# Antibody Fv substitutions against pyridoxamine 5-phosphate oxidase

The target is pyridoxamine 5-phosphate oxidase from Pseudomonadota.

Target sequence: MITDEHLPALQGMFPSWITTVSNDGEPNTTVISQIWHVNDTEVALSFQFFNKTKKNISQNPFAFATITNPASFDAYTLELEYNRTESEGDLFDEMDMKLEAIASMSGMSGIFELRGADIYTVLSISKNNL

Starting Fv, numbered sequentially along each chain: VH: EVQLEQSGAELMKPGASVKISCKATGYPIIRLSIEWIKQRPGHSLEWIGEIIPLNGETYYNEKVKGKVTFTADASSNTAYMQLSSLTSEDSAVYYCARDKGALDYWGQGTTLTVSS VL: DIELTQSPATLSVTPGDSVSLSCRASQSIYNELHWYQQKSHESPRLLIKYAKQRMSGIPSRFSGSGSGTDFTLSINSVETEDFGVYFCQQNRDLPLTFGGGTKLDIK

Modelled complex:
């Protein structure tokens, strides 16, 4: 599902957008701090706080994310389904370390802590026409 | 070491208001959300709501809508919960807890007694 | 609201016994289930997060298992310091909810 073409957009370096919908049909689009490649069919997201996006996902586990290759500006839309949260392991440690690195570069060292790596199954990937 | 220290026990009359404090040491309070939990004798733990001290966003249990207000003060590293229009149903132990996915540190609890 | 049902309500054991405490969710909460211990006159203490991850400083005799709707906290060879009330809690959806608790008593 995920190929070499997509990997530059899944390095966790740039903010991505996620769109979720409550069971009442109310949409919410927000910026997430990290979206990471896990394997050929999975990505990891981080949410710093419980918010409308997390609540929508808990009511409806499907979401859409927009990711962008930072060099080419190619953009992709991912259809996602929540699977599990990981709170330890190599992926979690790498995400936690990179979150602190990004915070330090922005003058916000020590302000954020990773709560968990939320693992999502990628149902489809489509390239956006810009 | 992370610690959450709550204000002391309160004895209040019906109809009054009370403000319970939760002071964090060992980490900046803006880093993680704070959850508030109620425990009445003979009952389980009940979630009251959450505050995100970084931006002041709050989420309340519908059961306490209009009863409770959360605030936080980053300069004093303290979160607050105000309860209004007190009744005997508000008599309980109230906890604040730090939310890092699970509630990893809890305050010592504040006992509120509302007497008739 | 997601209901968590704990069983049994009370479990009386002798030190050295091994026990299992059950928590059942009214809908799938994936692995977003956490276990706490509350001793008399104390605040709750986090034992296990995300169903299976034991917190630092928690004895290895404690372990968690399960996913979806059925979860278990196991204590191998109960010690006298383990007596108290155990709560499960979910953070899959708001409101956050707790189980009714299981009291672990000395027989």
């Amino acid at each position: 599902m995920i190929t070499d073409e997509h990997l530059p957009a899944l390095q966790g370096m740039f903010p991505s957008w996620i769109t979720t919908v409550s069971n009442d049909g109310e949409p919410n689009t927000t910026v997430i701090s990290q979206i990471w490649h896990v394997n050929d069919t999975e990505v990891a997201l981080s949410f710093q706080f419980f918010n409308k996006t997390k609540k929508n996902i808990s009511q409806n586990p499907f979401a859409f994310a927009t990711i962008t290759n930072p060099a080419s500006f190619d953009a992709y839309t991912l259809e996602l389904e929540y699977n599990r949260t990981e709170s330890e392991g190599d992926l979690f440690d790498e995400m936690d370390m990179k979150l602190e690195a990004i915070a330090s570069m922005s003058g916000m060292s020590g302000i954020f802590e990773l709560r968990g790596a939320d693992i999502y199954t990628v149902l489809s990937i489509s390239k956006n026409n810009l | 070491e992370v610690q959450l220290e709550q204000s002391g026990a309160e004895l209040m009359k019906p109809g009054a208001s009370v403000k319970i404090s939760c002071k964090a040491t060992g980490y900046p309070i803006i880093r993680l959300s704070i959850e508030w939990i109620k425990q009445r004798p003979g009952h389980s733990l009940e979630w009251i709501g959450e505050i995100i001290p970084l931006n002041g966003e709050t989420y309340y249990n519908e059961k306490v809508k209009g009863k409770v207000t959360f605030t936080a003060d980053a300069s004093s590293n303290t979160a607050y919960m105000q309860l209004s229009s007190l009744t005997s149903e508000d008599s309980a132990v109230y906890y604040c807890a730090r939310d890092k996915g699970a509630l990893d540190y809890w305050g010592q609890g504040t006992t509120l007694t509302v007497s008739s | 609201d997601i209901e968590l049902t704990q069983s049994p309500a009370t479990l009386s054991v002798t030190p050295g016994d091994s026990v299992s405490l059950s928590c059942r969710a009214s809908q799938s909460i994936y692995n977003e289930l956490h276990w706490y211990q509350q001793k008399s006159h104390e605040s709750p203490r986090l034992l296990i997060k995300y169903a299976k991850q034991r917190m630092s400083g928690i004895p290895s005799r404690f372990s968690g298992s399960g996913s979806g709707t059925d979860f278990t906290l196991s204590i191998n060879s109960v010690e006298t310091e383990d007596f108290g009330v155990y709560f499960c809690q979910q953070n899959r959806d708001l409101p956050l909810t707790f189980g009714g608790g299981t009291k672990l008593d000395i027989k």

All structures and binding effects are computed rather than measured.

## Light-chain K49S

Light-chain K49, a framework residue, lies at the edge of contact with target S87. The K49S variant is predicted to associate less readily than the parent sequence and is dropped. No reliable complex emerges, but serine may be too short for this position.

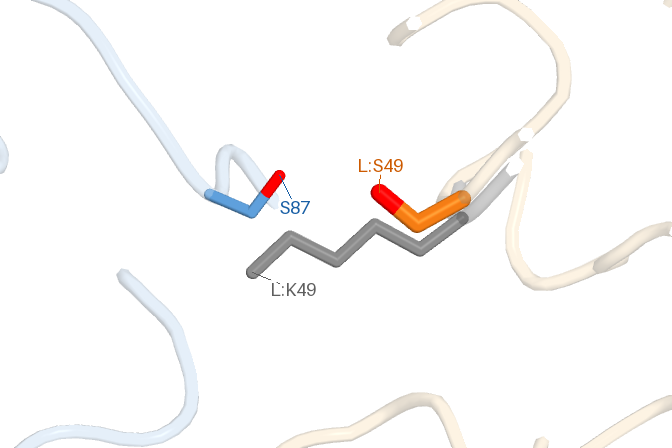
Light-chain K49S near target S87, with the old side chain gray, the new one orange and target residues blue. Dashes in these pictures mark polar contacts in a single prediction; a bond that most other predictions lack is treated as absent in the text.

## Light-chain R92K

Light-chain R92 in CDR-L3 rests against target I57, S58 and Y82, hydrogen-bonds to the I57 backbone and sits near the like-charged K54. For R92K, predicted binding is far lower, and arginine stays. The binding mode is uncertain. Lysine preserves the charge, so arginine's flat end group may matter more.

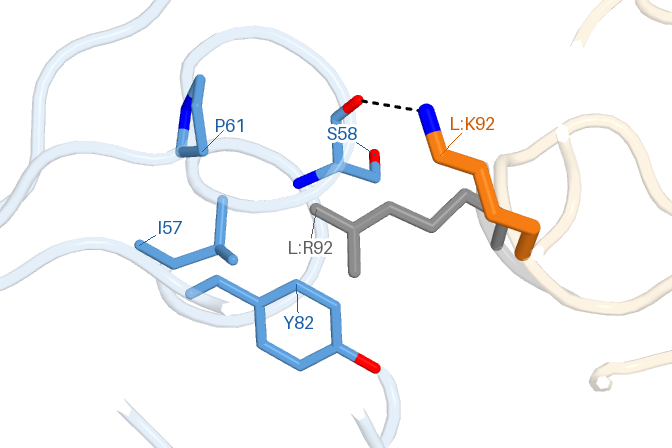
Light-chain R92K with target I57, S58, P61 and Y82.

## Heavy-chain K100E and light-chain R92M

Heavy-chain K100 in CDR-H3 forms a salt bridge with target E113, while light-chain R92 meets target I57, S58 and Y82. Incorporating K100E and R92M is expected to reduce affinity sharply, and neither is kept. The complex cannot be modelled reliably. Glutamate could repel E113, but either substitution may be responsible.

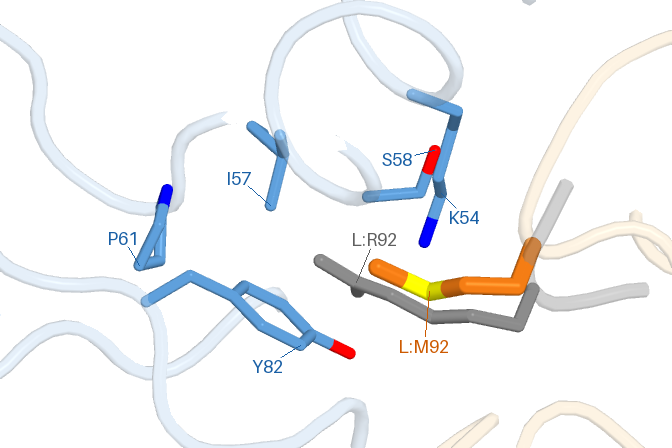
Light-chain R92M with target K54, I57, S58, P61 and Y82.

## Light-chain E32N

Light-chain E32 in CDR-L1 makes a salt bridge with target K54 and a hydrogen bond to Y82. The E32N form is predicted to grip the target more tightly and becomes the parent sequence.

Asparagine keeps the Y82 bond but gives up the salt bridge. Elsewhere, target R115 gains a hydrogen bond from heavy-chain S33 and packing from heavy-chain D99. The shorter, neutral side chain may let the whole Fv settle more favorably.

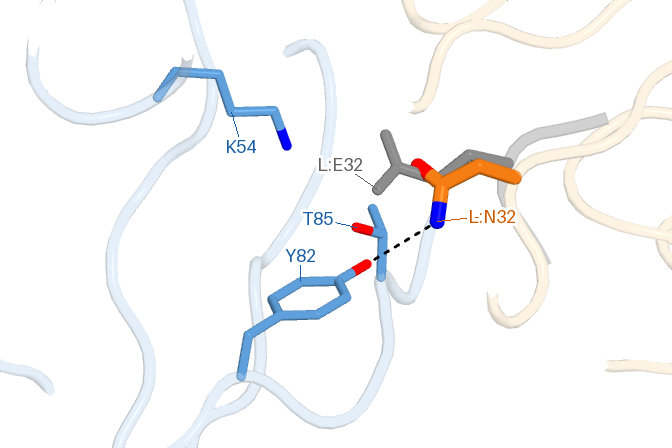
Light-chain E32N with target K54, Y82 and T85.

## Heavy-chain R31I

Heavy-chain R31 in CDR-H1 lies along target G110, I111 and E113 and hydrogen-bonds to the G110 backbone. The R31I variant roughly keeps its predicted affinity and is not adopted. Isoleucine contacts target I111 and F112, and its backbone bonds to Q48, while heavy-chain L32 loses touch with target E113. These gains and losses plausibly cancel.

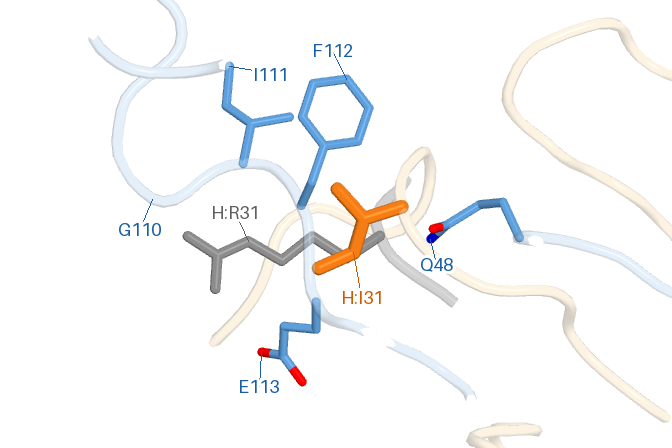
Heavy-chain R31I with target Q48 and G110 through E113.

## Light-chain N31H and L94G

Light-chain N31 touches target R84 and hydrogen-bonds to the T85 backbone, and light-chain L94 leans on target F50. The combined N31H and L94G change seems to hurt predicted binding badly and is discarded. No dependable structure results. Histidine may fit the backbone bond poorly and glycine removes a hydrophobic side chain, but their effects are not separated.

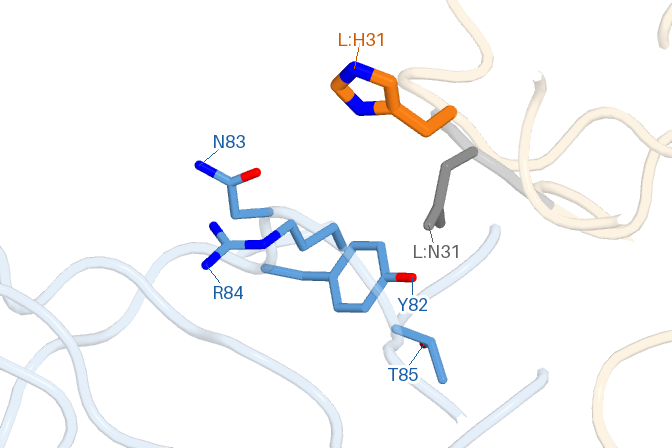
Light-chain N31H with target Y82 through T85.

## Light-chain K49R

In the parent sequence, light-chain K49 now rests against target S87. The K49R variant is predicted to associate about as readily, so lysine remains. Arginine adds hydrogen bonds to the side chain and backbone of S87, which may only repay the cost of displacing water.

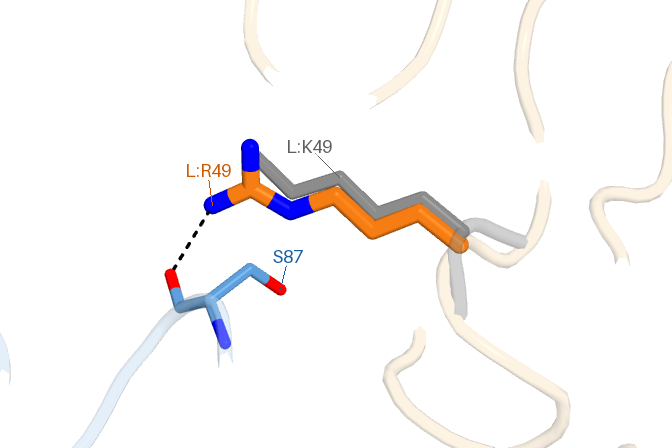
Light-chain K49R with target S87.

## Light-chain N31D and D93E

Light-chain N31 contacts target R84 and the T85 backbone, while light-chain D93 hydrogen-bonds to target S58. For N31D with D93E, computed binding is much lower, and both are set aside. The Fv has no reliable placement. Aspartate lacks asparagine's hydrogen-bond donor and glutamate may overreach S58, so either could contribute.

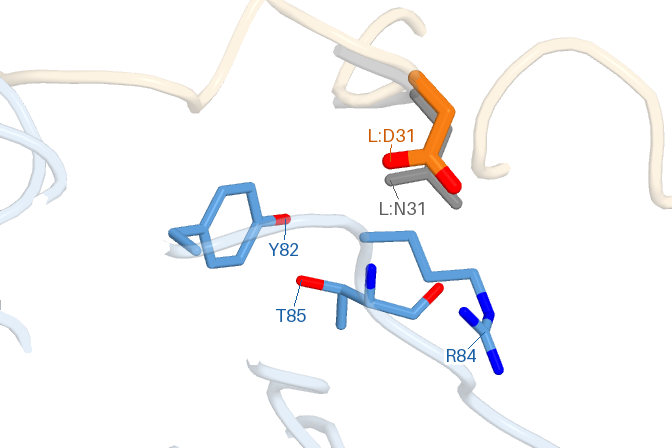
Light-chain N31D with target Y82, R84 and T85.

## Heavy-chain L32P and D99L

Heavy-chain L32 touches target E113, and heavy-chain D99 forms a salt bridge with target R115. Incorporating L32P and D99L is predicted to reduce affinity, leaving the parent sequence unchanged.

Both new residues still touch their partners, and some light-chain contacts shift, but the salt bridge is gone. Leaving R115 without that countercharge is a plausible cost, although proline may also strain CDR-H1.

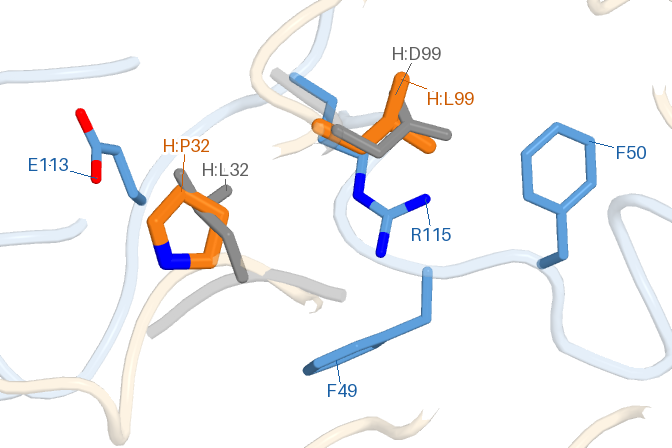
Heavy-chain D99L and L32P with target F49, F50, E113 and R115.

## Heavy-chain I52N and light-chain Q53N

Heavy-chain I52 in CDR-H2 sits against target F49. Light-chain Q53 in CDR-L2 touches target S87 and E88 and hydrogen-bonds to S87. The form carrying I52N and Q53N is modelled to grip more tightly and becomes the parent sequence.

The asparagines preserve the F49 and E88 contacts and the S87 bond. Heavy-chain K100 gains a hydrogen bond to the target L114 backbone, while target K55 gains a salt bridge with light-chain D93 and a bond to the light-chain L94 backbone. A small repositioning may explain the benefit, which cannot be assigned to either substitution alone.

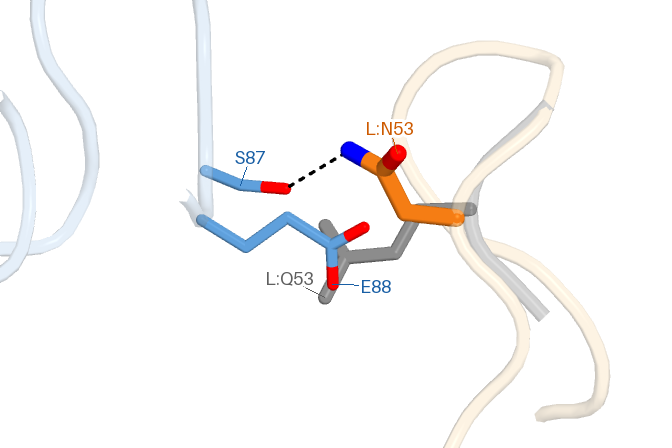
Light-chain Q53N with target S87 and E88.

## Heavy-chain L54Y

Heavy-chain L54 only grazes target F49, I111 and F112. The L54Y variant keeps about the same computed affinity and is not carried forward. Tyrosine lies more fully against I111 and F112, but heavy-chain K100 loses its packing with target E113, possibly offsetting the gain.

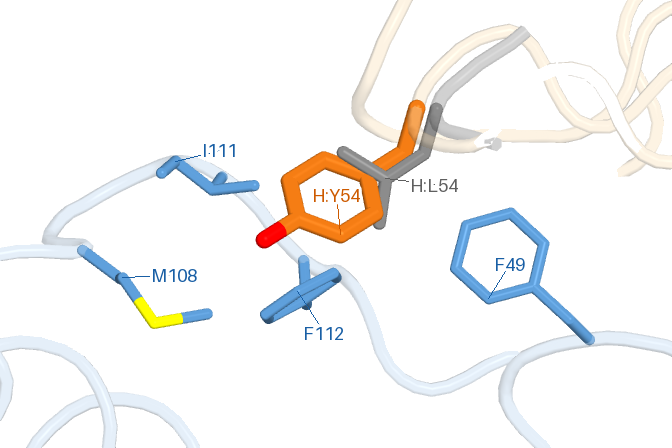
Heavy-chain L54Y with target F49, M108, I111 and F112.

## Light-chain N31D

Light-chain N31 still touches target R84 and bonds to the T85 backbone. On its own, N31D seems to hurt predicted binding severely, and asparagine is retained. No trustworthy complex is obtained. Together with the earlier histidine and aspartate variants, this suggests that the target strand prefers a small, neutral amide as its hydrogen-bond partner.

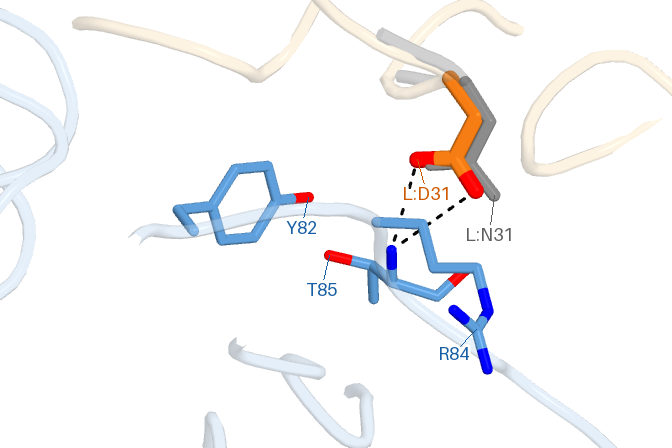
Light-chain N31D beside target Y82, R84 and T85.

## Heavy-chain G101L

Heavy-chain G101 in CDR-H3 makes only glancing contact with target R115. The G101L variant is predicted to associate far less readily than the parent sequence and is dropped. Its placement is unresolved, but leucine may crowd the interface or disfavor a loop shape that glycine allows.

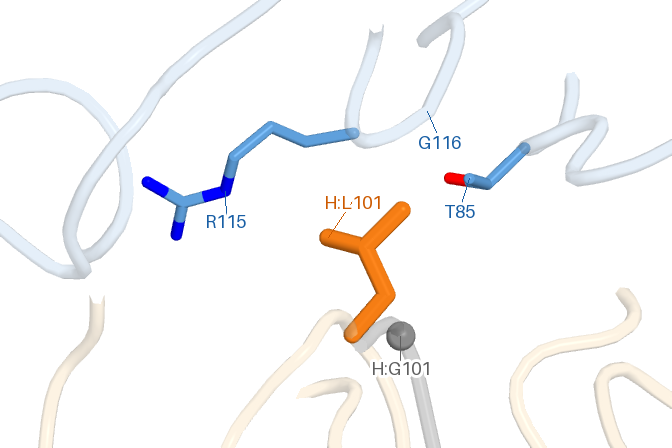
Heavy-chain G101L with target T85, R115 and G116.

## Light-chain R92F

Light-chain R92 now contacts target S58 and Y82 and bonds to the I57 backbone. For R92F, predicted binding is higher, and this variant becomes the parent sequence.

Phenylalanine keeps the S58 and Y82 contacts without the I57 bond. The heavy-chain R31 backbone gains a bond to target Q48, while heavy-chain K100 loses packing with target E113. Given the lysine and methionine variants, a flat side chain appears more useful here than a positive charge or a flexible hydrophobic chain.

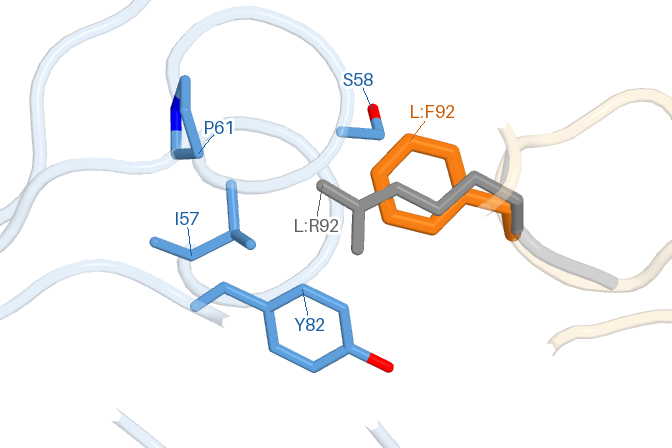
Light-chain R92F with target I57, S58, P61 and Y82.

## Heavy-chain G101L and light-chain Y30F

Heavy-chain G101 skims target R115, and light-chain Y30 rests on target Y82. Incorporating G101L and Y30F is expected to reduce affinity greatly, so neither is kept.

Leucine reaches target S87, R115 and G116, and phenylalanine meets P61 and Y82. However, the heavy chain loses its bonds to target Q48 and L114, and heavy-chain L54 moves from target F49 to I111. Since G101L also fares poorly alone, leucine probably displaces the heavy chain despite making new contacts.

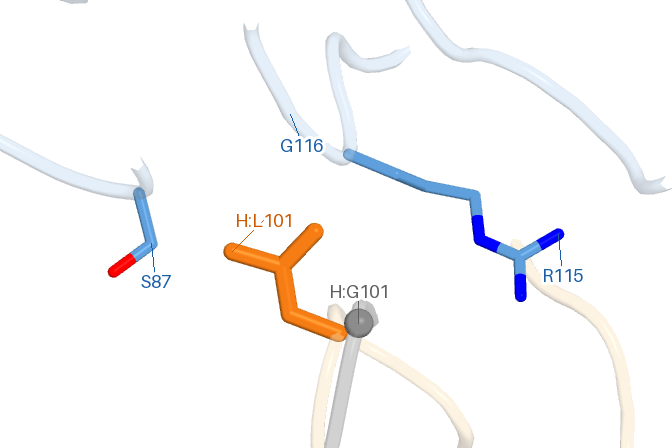
Heavy-chain G101L with target S87, R115 and G116.

## Heavy-chain L32Y and N52W

Heavy-chain L32 and N52 touch target E113 and F49, respectively. The form with L32Y and N52W is predicted to grip less tightly and is set aside.

Both contacts persist, and tyrosine adds a hydrogen bond to E113. Yet heavy-chain R31, L54 and Y59 lose their respective contacts with target Q48, F49 and F50. One or both bulky rings may push these neighbors away from the target loop.

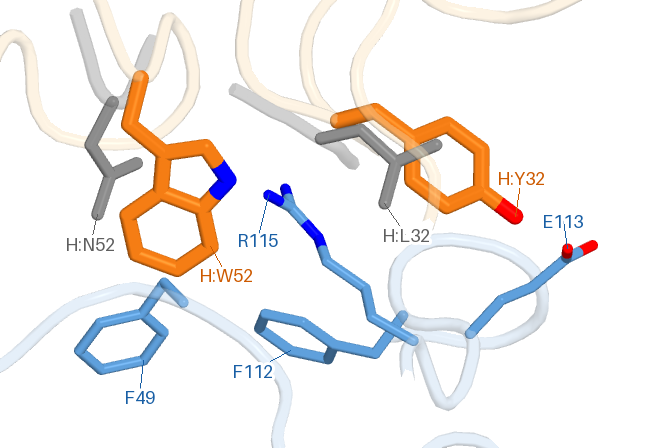
Heavy-chain L32Y and N52W with target F49, F112, E113 and R115.

## Light-chain D93G

Light-chain D93 forms a salt bridge with target K55 and a hydrogen bond to S58. The D93G variant essentially keeps its predicted affinity, and the parent sequence stands. Glycine only brushes S58, and heavy-chain R31 loses its bond to target Q48. The contacts do not explain this tolerance.

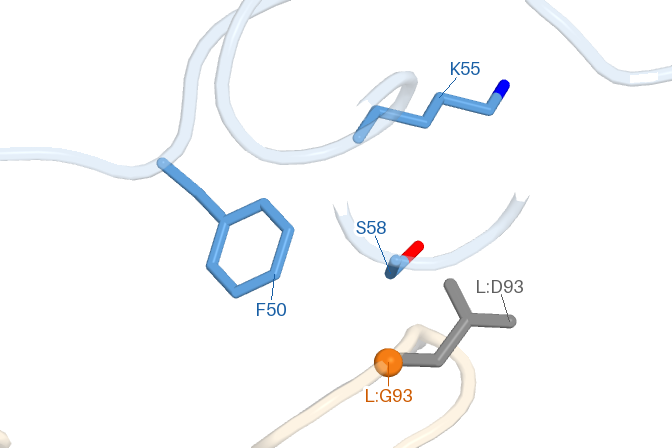
Light-chain D93G with target F50, K55 and S58.

## Heavy-chain I52N with light-chain E32N, Q53N and R92F

The best design overall carries these four substitutions. It is predicted to bind far better than the starting Fv, with a confidently modelled interface.

Final sequence: VH: EVQLEQSGAELMKPGASVKISCKATGYPIIRLSIEWIKQRPGHSLEWIGEINPLNGETYYNEKVKGKVTFTADASSNTAYMQLSSLTSEDSAVYYCARDKGALDYWGQGTTLTVSS VL: DIELTQSPATLSVTPGDSVSLSCRASQSIYNNLHWYQQKSHESPRLLIKYAKNRMSGIPSRFSGSGSGTDFTLSINSVETEDFGVYFCQQNFDLPLTFGGGTKLDIK

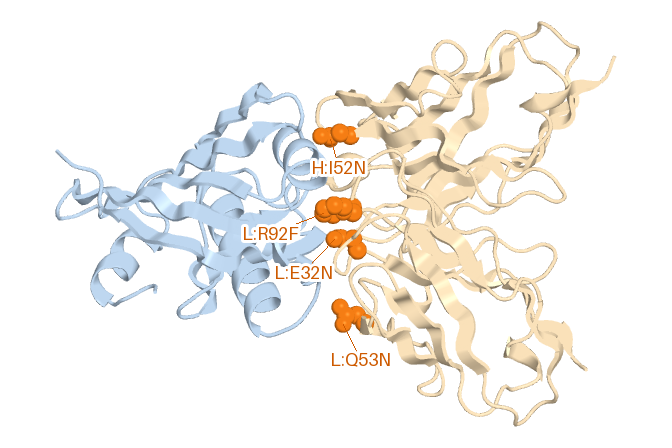
The final complex, with the target pale blue, the binder pale orange and the substituted side chains as orange spheres.

On the heavy chain, the predictions favor complementary charges, with D99 facing target R115 and K100 facing target E113, although neither is varied alone. They also favor glycine at heavy-chain 101 and a compact residue at heavy-chain 52, where N52, L54 and Y59 together cover target F49 and F50.

On the light chain, they favor small, neutral amides at 31 and 32, bonding to the target T85 backbone and to Y82, and a flat aromatic side chain at 92 against target S58 and Y82. Light-chain N53, bonded to target S87, is supported only in combination with heavy-chain N52.

Heavy-chain R31I and L54Y and light-chain K49R and D93G are tolerated without predicted gain. The predictions disfavor leucine at heavy-chain 101 and, on the light chain, aspartate at 31, serine at 49 and lysine at 92. They also argue against added bulk that wins local contacts at the expense of neighboring ones.